Designing a minibinder against a RidA family protein

The starting design is a helical minibinder of 64 residues, and its target is a RidA family protein from Cellvibrionales.

Target sequence: MANREVLPEGWTVPKGYANGVVTGIGETVYLGGQVGWTSELIFECHDFIGQAEQTLRNIRDILEAAGMGPENMVRMTWYILSRDDYLENLRPLGKVYRTILGKHYPAMSVVQVVALMESEALLEIEVTAVRAQDDNE

Starting binder sequence: PSPEEVAEEIIEELKEANIESPEELRELAEEILEEYAFIPNGRFYQELEELVEEKLEELEEEFR

The two are predicted to dock like this:
Amino acid sequence: MANREVLPEGWTVPKGYANGVVTGIGETVYLGGQVGWTSELIFECHDFIGQAEQTLRNIRDILEAAGMGPENMVRMTWYILSRDDYLENLRPLGKVYRTILGKHYPAMSVVQVVALMESEALLEIEVTAVRAQDDNE
Amino acid sequence: PSPEEVAEEIIEELKEANIESPEELRELAEEILEEYAFIPNGRFYQELEELVEEKLEELEEEFR
């Protein structure tokens, strides 16, 4: 059984995220929080969108290493330093997200935090994914 | 930025796009709104969508 989005009857349908995801049976990967540095731990970008792009590519790469893709994501949490940066960059952020991960929107939260442990990071994203069996029972 | 400010920007973009029909206007508006859909924190997108819909209805009437 594949992963499926769930929504109570009568609730407004969310756009760009899910309110709930029920997983099928399969392997689960728990990604550690990802920041916008390269695989060599170097921040090449110092703006919000540049770091977001690198962070999302890091997530995609880890999913691939686990034998999964963005369609398997079930949970995603964004820890950002600036709500204003997020809101001012919504349009390019949505575009970057769709380019790297496609139109796959897990159960999501975005929250502003006082600080991230990596001093150059403007955001950190953690992901959980499940590769559920589709219909080969 | 507020939903009102973003809605005004979207409507100005639509007016500048040289759209020839109400159907093209709606298609472009939906494409632009999709670019703002990435806000899992609740009401911002819903408010933006409602404001754009109200203004879009006004623009569509101008094609008659």

The binder's second helix and the loop after it lie against the target's helical stretch from Y86 to R98. In that loop, F38 sits in a pocket lined by target W78, Y86, L93, Y97, Y105 and M108, with P40 nearby on target Y17, M108 and V110. Binder E13 and E35 form salt bridges with target R91, and binder E34 forms one with target K103. All structures and outcomes here come from computation, not from experiment.

What happens when the binder's loop takes the edit F38I? Predicted binding is about unchanged. Isoleucine keeps target W78, L93 and Y97 but loses Y86, Y105 and M108, suggesting that the pocket accepts a smaller hydrophobic group. The starting design remains the running best.

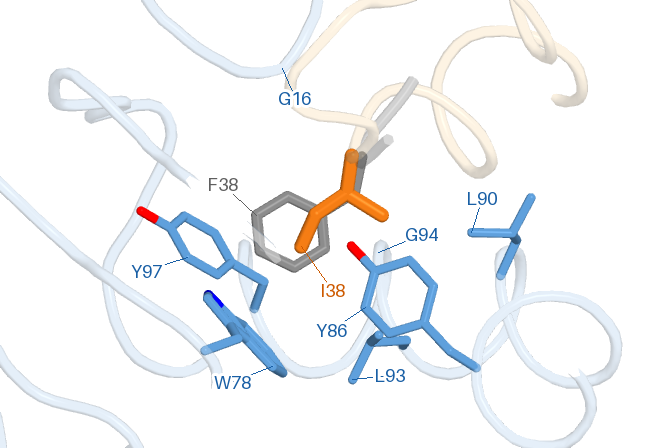
F38I near target W78, L93 and Y97, with the old side chain gray, the new one orange and target residues blue. Dashes in these pictures mark polar contacts in a single prediction; the text follows the consensus of the predictions, so the two can differ.

How does Y36V/A37M fare? The pair is predicted to be tolerated, without a gain, and is not kept. V36 packs against target L90 and R91 as tyrosine did. M37 leaves target K15 for the pocket, while binder F38 shifts toward target K15 and G16, so one hydrophobic group may simply be standing in for another.

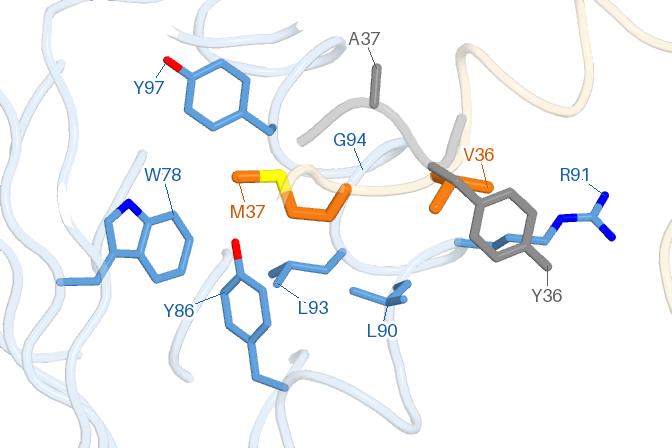
Y36V/A37M near target W78, Y86, L90 and R91, with the old binder laid onto the new pose.

What follows from E13K/E34D/E35F/P40F? Predicted affinity decreases, and no reliable complex emerges. The edits remove the acids paired with target R91, shorten the one paired with target K103 and replace the loop's compact proline with a bulky ring. Any of these could contribute.

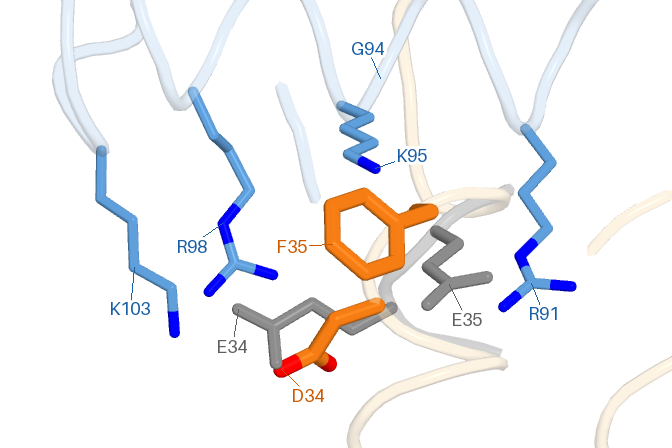
E34D and E35F near target R91, R98 and K103.

What does E13D/A37K do? It is computed to be unfavorable, with the binder's placement uncertain. Aspartate may be too short to reach target R91 from the first helix, and the new lysine could be repelled by target K15, which A37 touched.

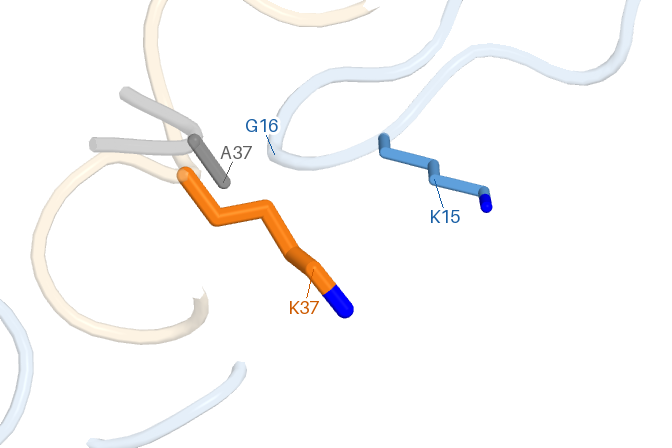
A37K near target K15 and G16.

What about E35R/Y36H, in the second helix? Predicted binding is reduced, again without a dependable pose. Arginine puts a positive charge where an acid met target R91, and histidine offers target L90 less hydrophobic surface. Both are plausible costs.

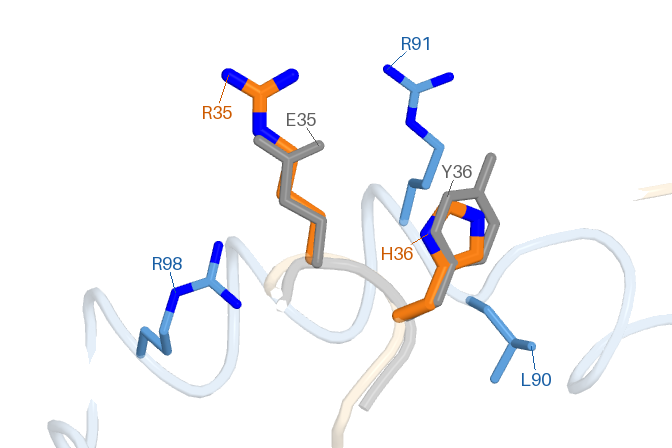
E35R/Y36H near target L90, R91 and R98.

What is the effect of E13W alone? It is predicted to be damaging, and the binder's position becomes unclear. Tryptophan cannot form glutamate's salt bridge with target R91, which suggests that the bridge matters, although the added bulk could also hurt.

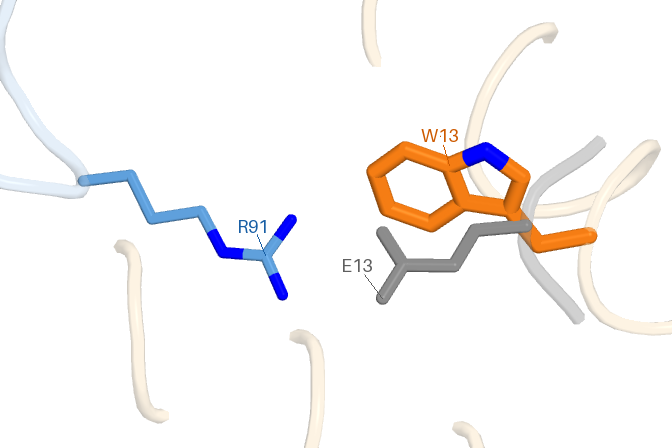
E13W near target R91.

How does E13Q/I32A/A37V/E49D compare with the running best? Predicted affinity decreases, leaving no trustworthy structure. Glutamine removes the charge facing target R91, and valine adds bulk beside target K15. Binder I32 and E49 only grazed the target. The lost charge fits the other results at position 13 but is not isolated here.

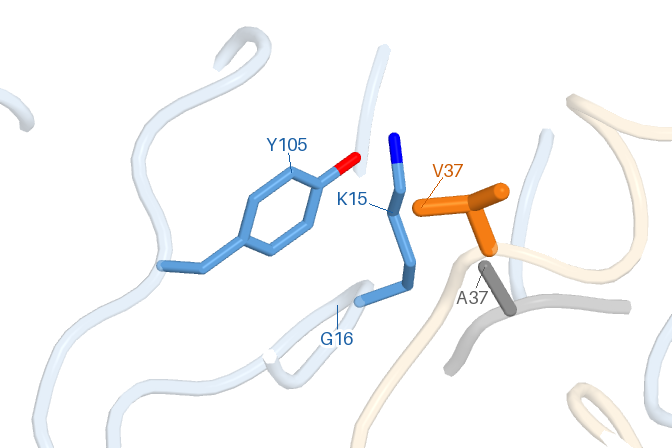
A37V near target K15, G16 and Y105.

What comes of E35Y/F38I? Predicted binding is improved, and this becomes the running best. Y35 gives up the salt bridge with target R91 but lies along target R91, G94, K95 and R98, whose long basic side chains can pack against an aromatic ring. Binder E34 gains a salt bridge with target R98, and I38 occupies the pocket. Since F38I alone was neutral, the tyrosine probably supplies the gain, perhaps helped by its partner.

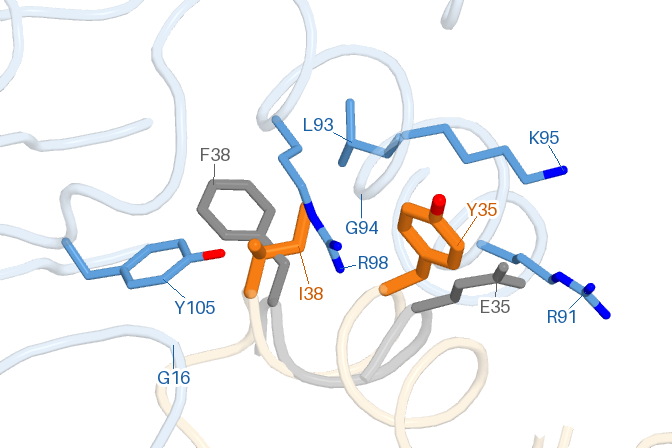
E35Y/F38I near target R91, L93, K95, R98 and Y105.

What does I39G do in this background? Predicted affinity increases greatly, and the edit is carried forward. I39 made only marginal contact with target Y17, Y86, L87 and L90. G39 forms a backbone-to-backbone hydrogen bond with target G16, and binder F44 gains packing on target L87. Small, flexible glycine probably lets the loop settle closer to the target.

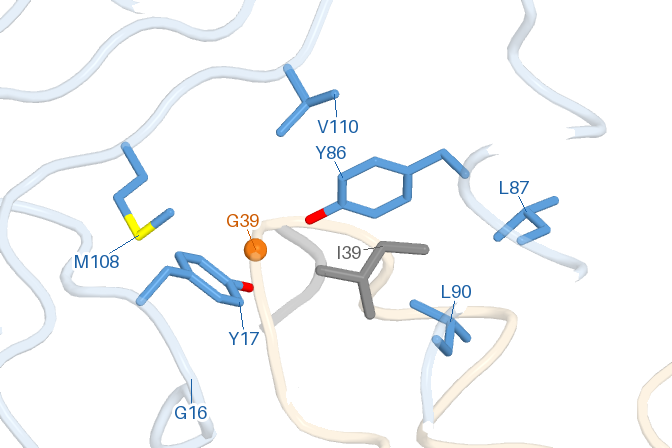
I39G near target G16, Y17, Y86 and L90.

How does P1V/E9A/Y45F/R64Q turn out? Predicted binding is essentially unchanged, and the running best stands. V1 preserves the packing on target L87 and E88, F45 preserves that on target K15, and binder positions 9 and 64 make no lasting contact. A new hydrogen bond from binder N41 to target Y86 brings no net benefit.

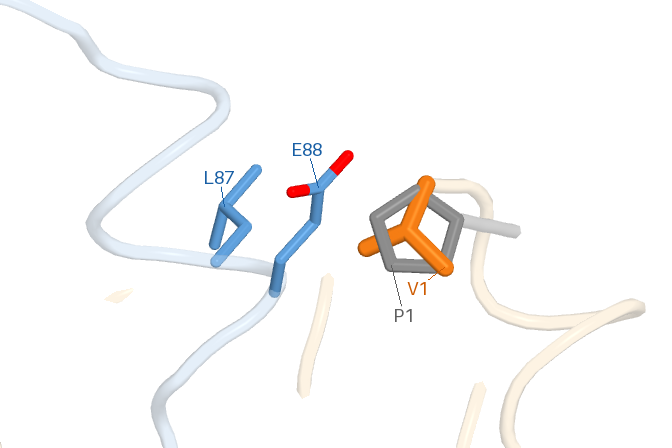
P1V near target L87 and E88.

What about V6I, in the first helix? It is predicted to be tolerated but brings no improvement and is not adopted. Neither side chain touches the target consistently.

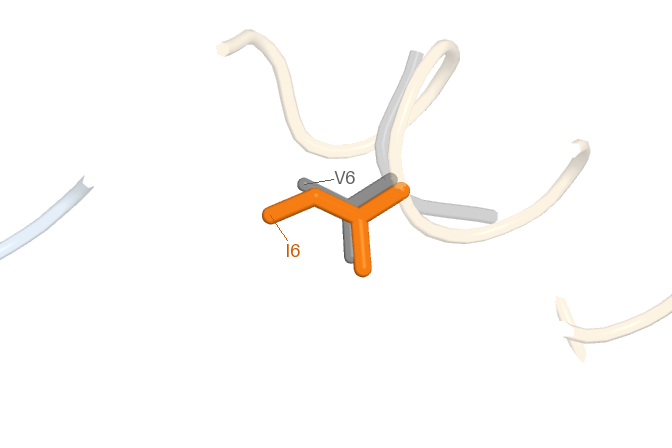
V6I, with no target residue close enough to be drawn.

What is the result of P1L/Y36L? The pair is computed to be strongly unfavorable. L1 keeps target E88 but loses L87, and although L36 still meets target L90 and R91, binder Y35 loses its packing on that arginine. These modest shifts do not fully explain so large a drop, especially as valine at position 36 was tolerated in another setting.

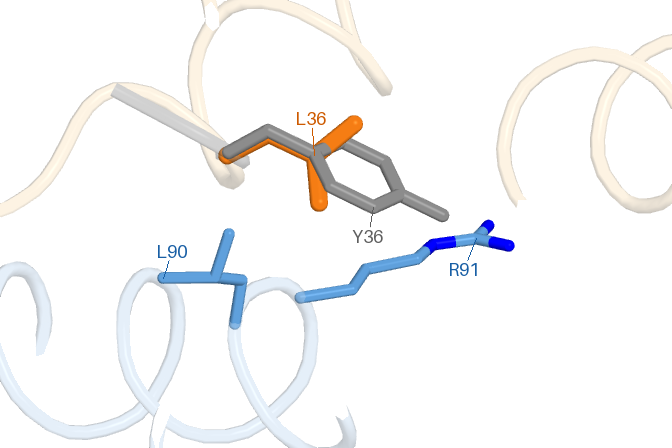
Y36L near target L90 and R91.

How does E13S/Y36N/I38F/Y45Q perform? Predicted binding is sharply reduced. S13 loses the salt bridge with target R91, N36 only brushes target L90 and R91, and Q45 lets go of target K15. F38 reaches more of the pocket than isoleucine, but loses the backbone hydrogen bond to target Y86. The small or polar replacements likely cost more than a fuller pocket can repay.

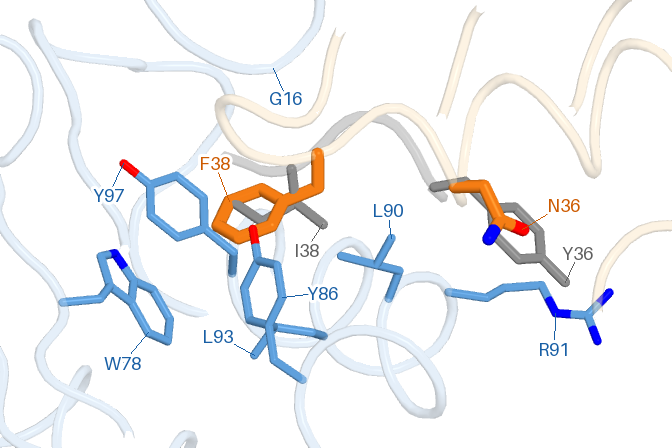
Y36N and I38F near target W78, Y86, L90, R91 and Y97.

What does I32V do in the second helix? Predicted affinity stays about level, so isoleucine remains. Both residues pack against target R91, and the extra carbon seems unnecessary.

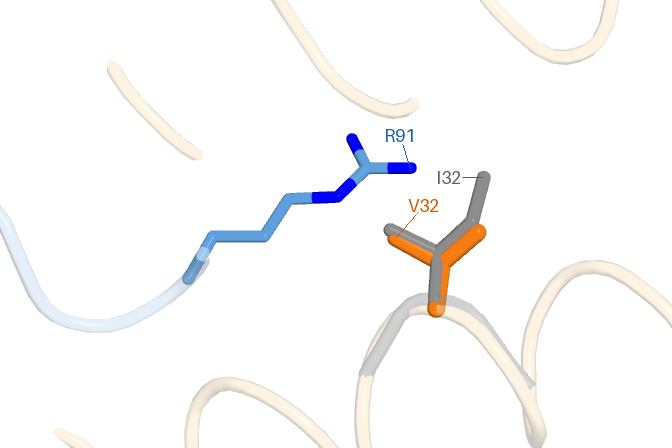
I32V near target R91.

What happens with Y35R/A37L? The combination is predicted to be severely damaging. R35 brings a like charge close to target R91 and loses tyrosine's packing on target K95 and R98. L37 touches target K15 and G16, and new hydrogen bonds appear, but binder I32, I38 and F44 each lose a contact. Repulsion is a likely cause, though the larger residue at position 37 may share the blame.

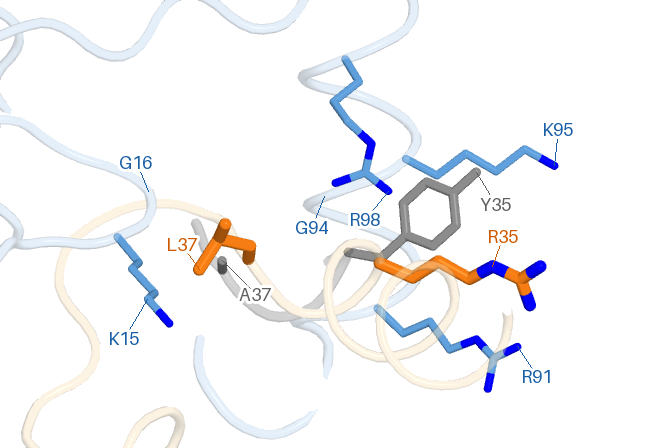
Y35R/A37L near target K15, G16, R91, K95 and R98.

How does Y35E/I38V fare? Predicted affinity decreases. E35 restores the salt bridge with target R91 but does not pack on target R98, and the shorter V38 loses target Y105. Binder Y36 and F44 also lose packing on target L90 and L87, respectively. This fits a preference for tyrosine at position 35, although valine may also underfill the pocket.

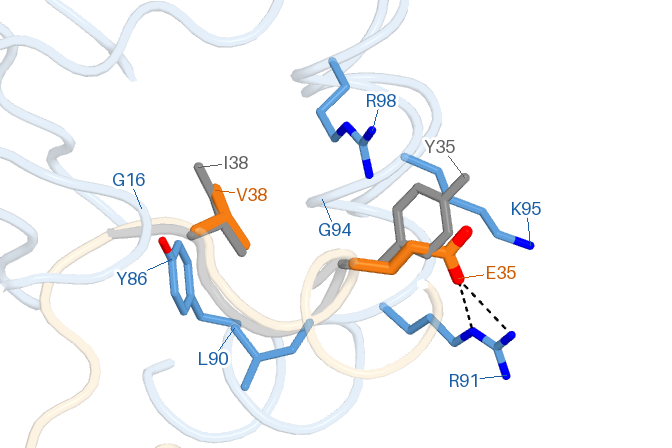
Y35E/I38V near target Y86, R91, K95 and R98.

What comes of P1V/V6I/N41L/R64S? The set is predicted to be advantageous and becomes the running best. Loop residue N41 scarcely reached the target, whereas L41 packs against the hydrophobic side chains of target Y86 and L90. V1 keeps proline's contacts, I6 just grazes target L90, and S64 has no stable contact. Leucine is the likeliest contributor, but it was never tried alone.

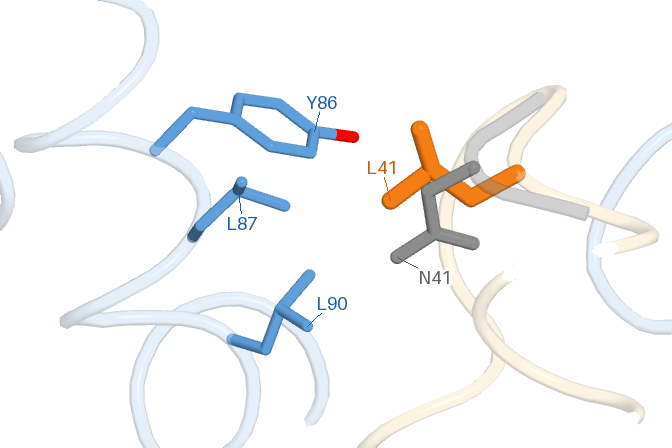
N41L near target Y86, L87 and L90.

This last design is the best overall. It carries P1V/V6I/E35Y/F38I/I39G/N41L/R64S, its interface is modelled with confidence, and its predicted binding is much stronger than that of the starting design.

Final binder sequence: VSPEEIAEEIIEELKEANIESPEELRELAEEILEYYAIGPLGRFYQELEELVEEKLEELEEEFS

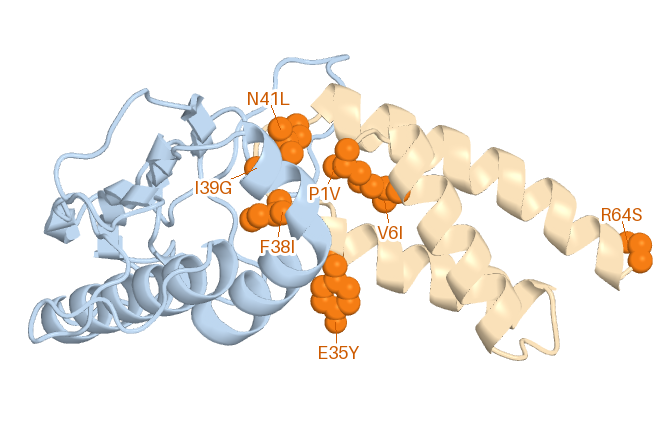
The whole final complex, with the target pale blue, the binder pale orange and side chains that differ from the start as orange spheres.

Against this target, the predictions favor a closely seated binder loop. That means isoleucine or phenylalanine at position 38 for the pocket around target L93 and Y97, glycine at 39 for the backbone bond to target G16, and probably leucine at 41 against target Y86 and L90. Binder P40 and F44 extend this hydrophobic surface. Along the target's basic stretch, the predictions favor glutamate at binder position 13 for target R91, glutamate at 34 for target R98 and K103, and tyrosine at 35, with Y36 covering target L90.

Every design that replaced E13 fared worse in the predictions, as did those with a positive charge at 35 or 37 or with histidine, asparagine or leucine at 36. Most of these changes came alongside other edits, so they are cautions rather than isolated effects. Conservative swaps at binder positions 6 and 32 are predicted to make little difference on their own.